Reshaping a minibinder against a Faecalibacterium alpha-glucosidase

The surface covered by the binder consisted mostly of beta strands, with an exposed backbone edge and a mixture of hydrophobic and charged side chains. It belonged to a Faecalibacterium alpha-glucosidase of glycosyl hydrolase family 31, possibly represented here by a single domain. All structures and outcomes below were computed rather than measured, and real binding may differ.

Target sequence: MRNHADAESREQEFYRFTDVLPAIRNMLNLRYALLPYLYSEFMKAALEDAPYFRPLAFDYPADPDAREVDDQLLLGEGLMVAPIHTQNAHGRTVYLPEGMKMLRLRSVSDYDEEVLPAGRHYLPCELGEVLLFIRPGHTVPVAQPAANTAQLDDTALTFWRFAPDGQPAPYRMYTDDGVTTDHNRPEHWRIVGQ

Starting binder, 94 residues: MSFEEEFKEFFTELIEEMKELVKEHDATVVMPAEFEYSDDETGEEIYLKLNVYVDIKGKLRRVTLTIGGKTYKYSGKDISVDELIDFINKLRRL

The binder's first strand lay alongside a target strand, with binder T28 and V30 making backbone hydrogen bonds to the stretch from target R120 to Y122. Its first helix rested on target Y122, while its second and third strands reached target E114. Each mutant was made from the best design so far, called the template, and compared with it.

The first mutant was D26L/R62Q. Binder D26, in the loop after the first helix, had made a backbone hydrogen bond to target R120, and R62, on the third strand, a salt bridge with target E114. The short version for this pair was a prediction of worse binding. The mutant could not be placed reliably on the target. Losing the salt bridge may have mattered, but the swaps were not separated.

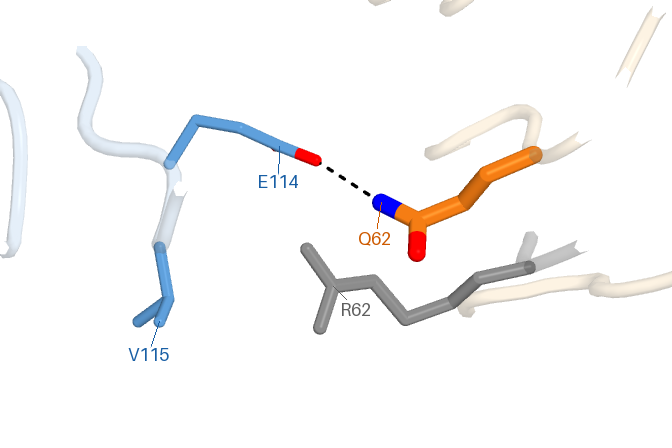
R62Q is shown near target E114 and V115, with the old side chain gray, the new one orange and target residues blue. Each close-up shows one of several predicted models, with close polar atoms joined by dashes; the description keeps to bonds found in a majority of the models.

L21G/H25S changed the binder's first helix, where both original residues leaned on target Y122 and H25 also made a backbone hydrogen bond to target R120. Predicted affinity, with the template as reference, decreased. No dependable bound arrangement emerged. Such small replacements probably uncovered the tyrosine ring, and glycine also tends to loosen a helix.

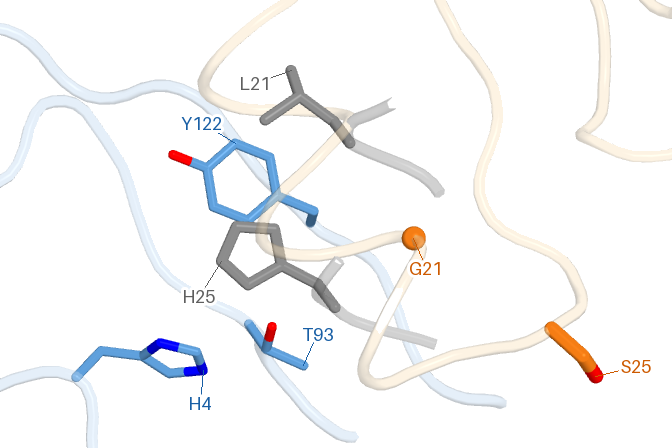
L21G/H25S is laid onto the template's pose, near target H4, T93 and Y122.

E24V replaced a glutamate in the same helix that had no lasting contact with the target. The computed call was weakened binding relative to the template. The binder's position became uncertain, and no lost contact explained why. Valine's branched side chain may have suited the helix less well.

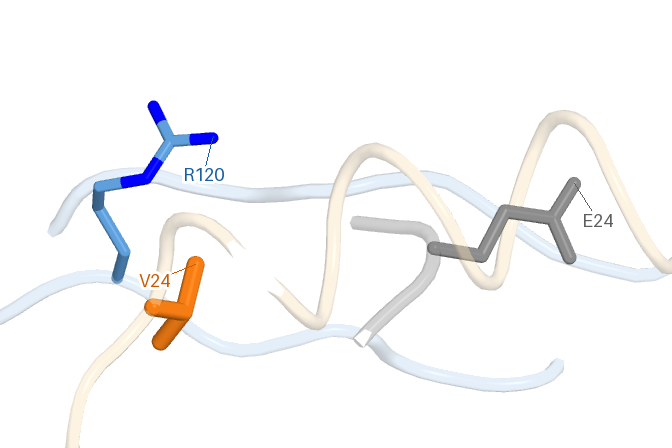
E24V is laid onto the template's pose, near target R120.

V29L/R62M altered a first-strand valine that sat against target Y122, along with the arginine paired with target E114. In short, binding was expected to be worse. The model found no convincing placement. Methionine could not form the salt bridge, a loss shared with the earlier glutamine, although the larger leucine may also have contributed.

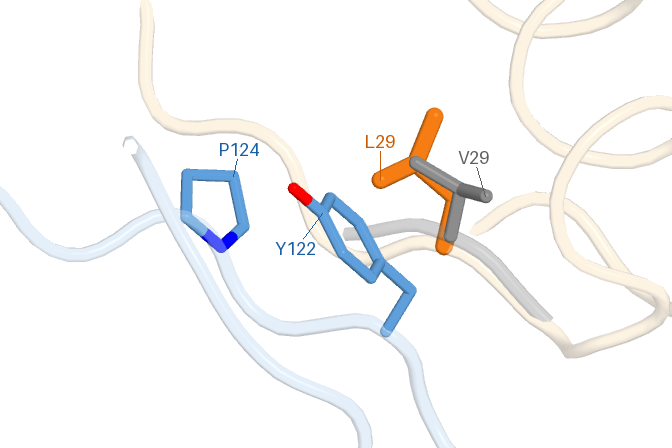
V29L is shown with target Y122 and P124.

In H25Q/T28Y, the histidine that touched target R120 and Y122 was replaced together with binder T28. That threonine had paired its backbone with the same target residues and made further hydrogen bonds to target H121 and the R120 backbone. Modelled affinity fell below the template's. With no trustworthy pose, the cause remained open, but a bulky tyrosine seemed unlikely to reproduce the bonds of a small hydroxyl side chain.

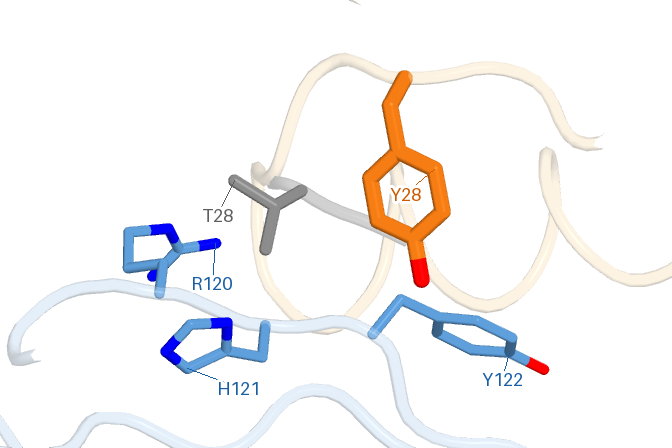
T28Y is laid onto the template's pose, beside target R120, H121 and Y122.

E24N put asparagine in place of the helix glutamate, which lacked a regular target partner. The predicted call was weaker binding. The pose was unresolved, so contacts offered no explanation. Asparagine and valine both remove a negative charge and favor helices less than glutamate does, and either property could have been responsible.

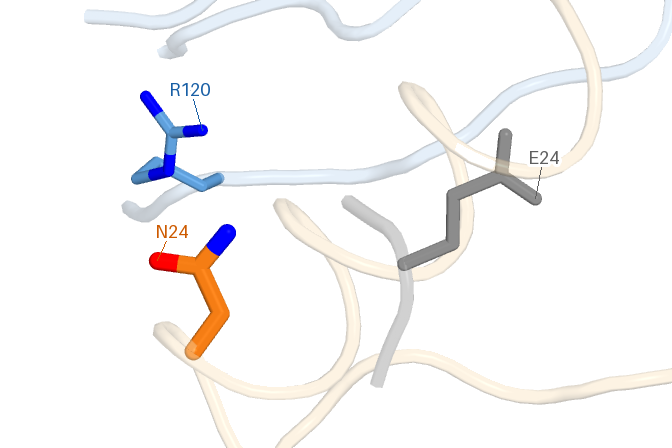
E24N is laid onto the template's pose, near target R120.

K49R exchanged one positive side chain for another on the binder's second strand, where the lysine had made no consistent target contact. The short version was far better predicted binding, and this mutant became the template. R49 formed a salt bridge with target D110, despite lying near the positive target R106. Elsewhere, binder N51 switched its hydrogen bond from target E114 to R104, the backbone of binder V30 also bonded to target R104, and binder R62 settled against target E114. Arginine's longer reach and broad charged tip probably secured an acidic partner that lysine had not held.

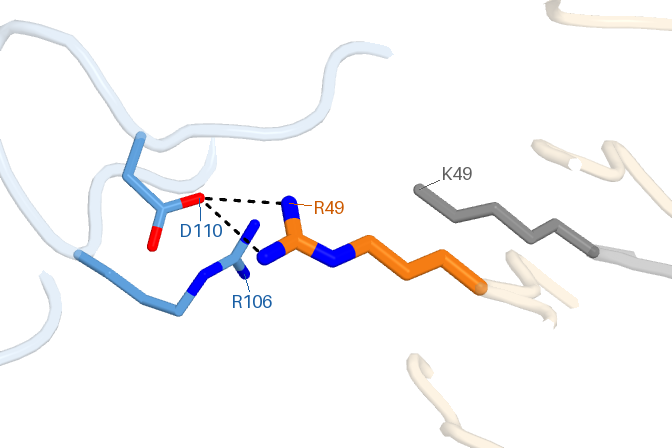
K49R is shown with target R106 and D110.

N51H/Y53F lay farther along that strand. Binder N51 had hydrogen-bonded to target R104, and Y53 had rested on target L116 and P117. Predicted affinity increased over the template's, and both swaps were carried forward. H51 hydrogen-bonded to target R104 and E114 and lay against D112 and E114, while F53 kept the tyrosine's contacts and added target H121. The recently gained V30 bond and R62 packing disappeared. Histidine may have bridged the charged residues better, and phenylalanine may have suited the largely nonpolar patch, but neither could be credited alone.

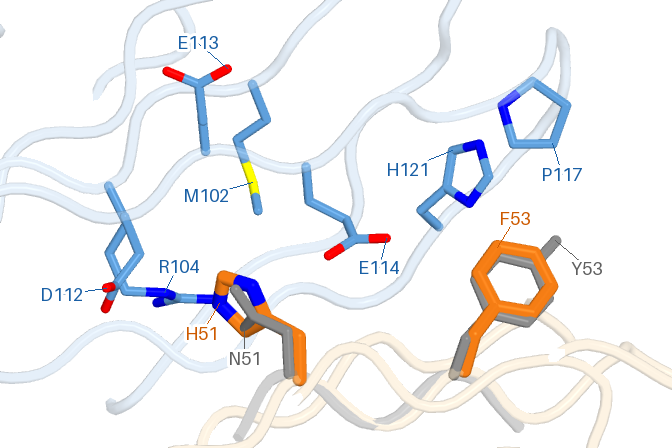
N51H/Y53F is shown with target M102, R104, D112, E113, E114, P117 and H121.

V30L/R62E came next. Besides its backbone pairing, binder V30 had nestled against target L116 and L123, while R62 held target E114 and the backbone of V115. Binding was computed to be greatly weakened relative to the template. L30 kept the pairing but traded target L116 for E114, and E62 put a negative charge beside that same glutamate. Binder P32 and H51 lost their contacts with target R104, and H51 its packing on target E114. Charge repulsion was a likely cause, perhaps compounded by leucine's bulk.

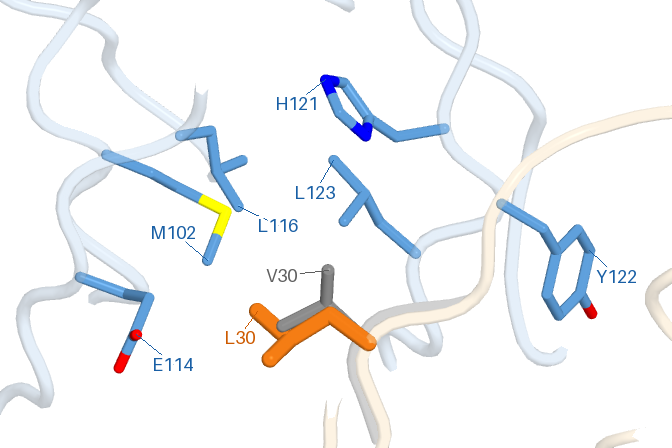
V30L is shown among target M102, E114, L116, H121, Y122 and L123.

V29L/R49M changed the valine on target Y122 and the arginine near target R106, whose salt bridge in this template was with target D112. In brief, the prediction was far worse binding. No reliable complex emerged. Removing the arginine plausibly undid its earlier benefit, though V29L had now appeared in two unfavorable pairs and could have shared the blame.

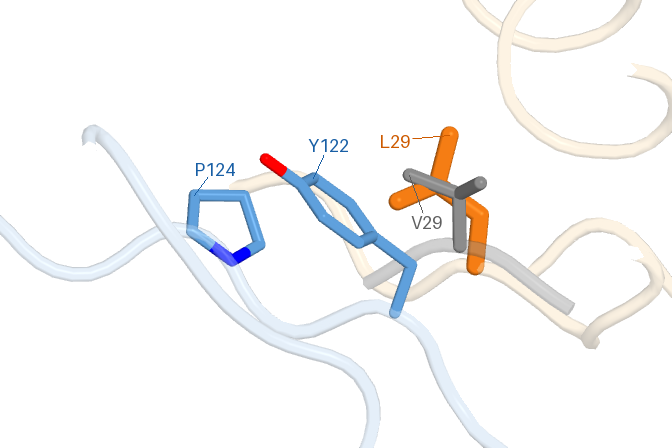
V29L is shown beside target Y122 and P124.

L50M/L91I replaced leucines in the binder's second strand and second helix, neither in sustained contact with the target. Modelled affinity rose relative to the template, and the pair was kept in the new template. The new residues did not engage the target either, so contacts did not explain the gain. An adjustment of the binder's own packing was one possibility.

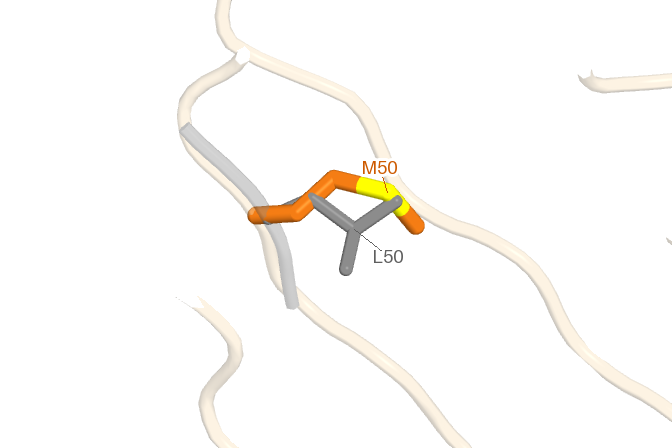
L50M is shown with no target residue close enough to be drawn.

T28S/T71Q combined a swap at the threonine bonded to target R120, H121 and Y122 with one at a fourth-strand threonine that had no stable target partner. The computed call was essentially unchanged binding, and the template stayed. S28 preserved the hydrogen bonds, suggesting that a small hydroxyl side chain sufficed here. Q71 only grazed target E113, and binder F53 lost contact with target L116.

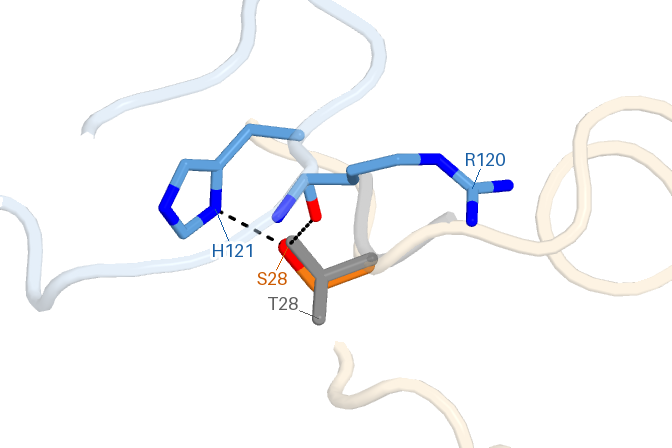
T28S is shown with target R120 and H121.

T12D/A27E introduced acidic residues at binder T12, a first-helix position without persistent target contact, and A27, a loop residue tucked against target R120 and H121. The short version was worse expected binding. D12 stayed out of the interface, while E27 lay against target T93 and R120. Binder H25, D26 and T28 lost backbone hydrogen bonds to target R120, apparently outweighing new packing of binder H51 on target M102 and of binder F53 and T64 on target E114. The larger glutamate may have displaced the loop.

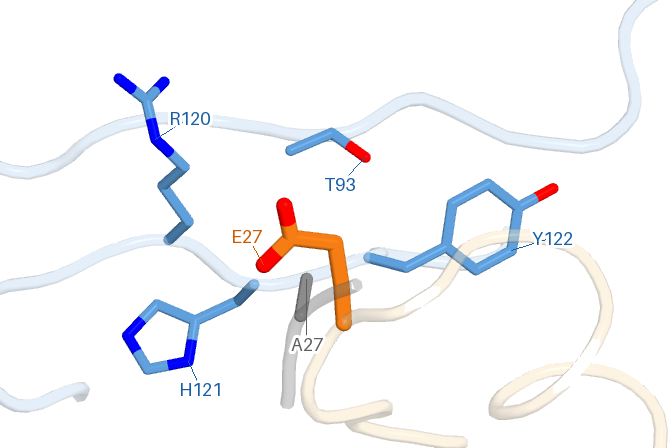
A27E is shown with target T93, R120, H121 and Y122.

A27E/T28S changed that alanine and the neighboring threonine, which together had engaged target R120 through Y122. Predicted affinity dropped sharply against the template. The binder no longer had a well-defined position. Since serine had been tolerated in another pairing, it may have become a liability only beside a disturbed loop, where threonine's stronger preference for strands could have mattered.

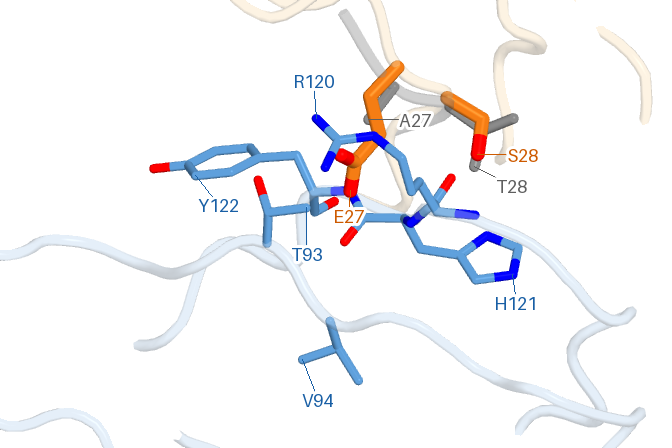
A27E/T28S is laid onto the template's pose, near target T93, V94, R120, H121 and Y122.

V30K/P32V altered the first strand, where V30 had touched target L116 and L123 and paired with Y122, and P32 had rested on target R104 and P124. The modelled call was much weaker binding. No credible pose was found. Lysine would be costly to bury among leucines, and losing proline could have changed the strand's shape, but the effects could not be separated.

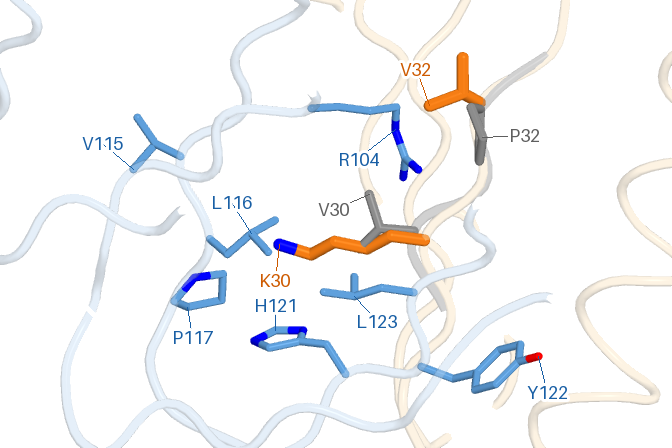
V30K/P32V is laid onto the template's pose, near target residues including R104, L116, Y122 and L123.

A27E alone replaced the alanine lying against target R120 and H121. Put briefly, binding was predicted to be worse. The contacts shifted just as in T12D/A27E: the glutamate reached target T93, and binder H25, D26 and T28 lost backbone bonds to target R120. This swap was therefore enough to cause the disruption in the model, probably because the loop needed a small residue to sit close.

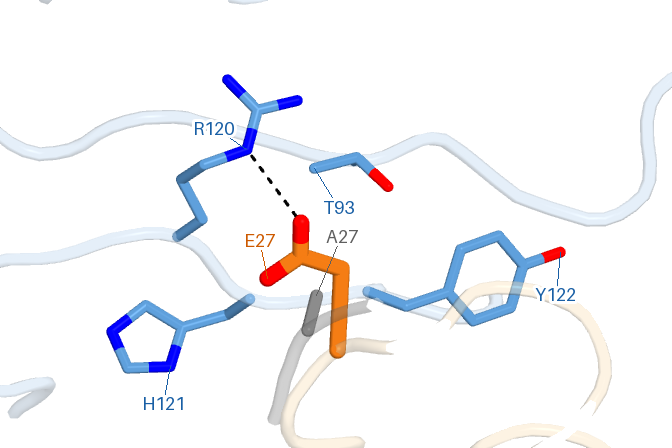
A27E is shown beside target T93, R120, H121 and Y122.

T71Q/R92K changed residues in the binder's fourth strand and second helix, neither of which had steadily touched the target. Computed affinity was roughly maintained, and the template was retained. Q71 hydrogen-bonded to the backbone of target E113, binder T64 packed against target E114, and K92 found no partner. The added contacts seemed to contribute little.

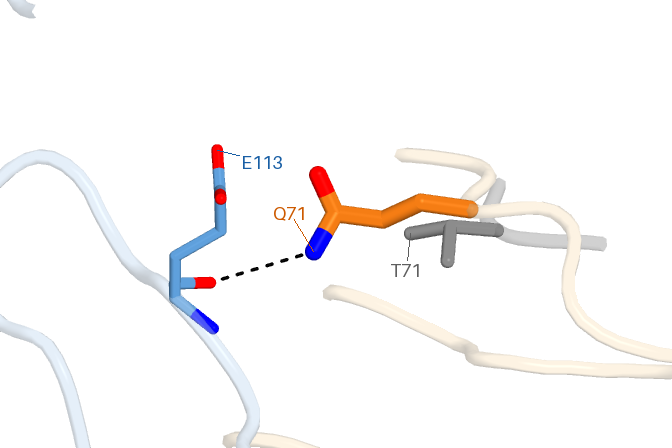
T71Q is shown with target E113.

T71Q by itself replaced the same unengaged threonine. The predicted call was about the same binding as the template, so the swap was not kept. The bond to target E113 and the packing of binder T64 reappeared, while binder F53 slipped off target L116. A hydrogen bond at the rim may have done little more than replace bonds to water.

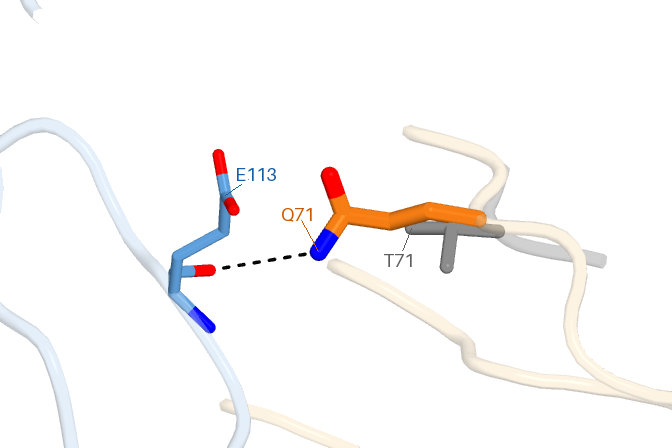
T71Q is shown beside target E113.

The best design overall carried K49R/L50M/N51H/Y53F/L91I. It was predicted to bind far better than the starting binder, with a confidently modelled interface.

Final sequence: MSFEEEFKEFFTELIEEMKELVKEHDATVVMPAEFEYSDDETGEEIYLRMHVFVDIKGKLRRVTLTIGGKTYKYSGKDISVDELIDFINKIRRL

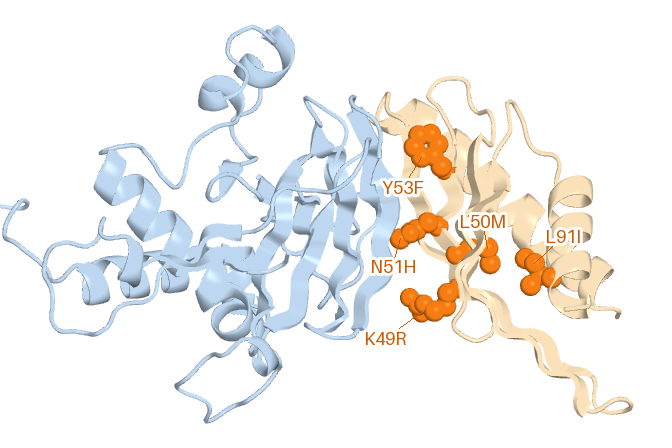
The whole final complex is shown with the target pale blue, the binder pale orange and side chains that differ from the start as orange spheres.

For this target, the predictions favored a binder strand paired with the backbone of target R120 and Y122 and lined with compact side chains. On the binder, that meant alanine at 27, a small hydroxyl residue at 28 (threonine being the safer choice), and valine at 30 against target L116 and L123. Binder L21, H25 and V29 covered target Y122, while binder V29, M31 and P32 met target P124.

Beside that strand, the predictions favored side chains matched to the target's charged and nonpolar patches. Arginine at binder 49, within reach of target D110 or D112, gave the clearest gain from a single swap, and arginine at binder 62 complemented target E114, helped by a hydrogen bond from binder T64. Binder H51, bridging target R104 and E114, was favored jointly with F53 over target L116, P117 and H121. Binder M50 and I91 also helped as a pair, without steady target contact.

The predictions disfavored glutamate at binder 27 and valine or asparagine at 24. They also went against combinations that shrank the helix residues over target Y122, put tyrosine at 28, enlarged the valines at 29 or 30, or removed the arginine at 49 or 62. An extra hydrogen bond from binder 71 brought no clear predicted benefit.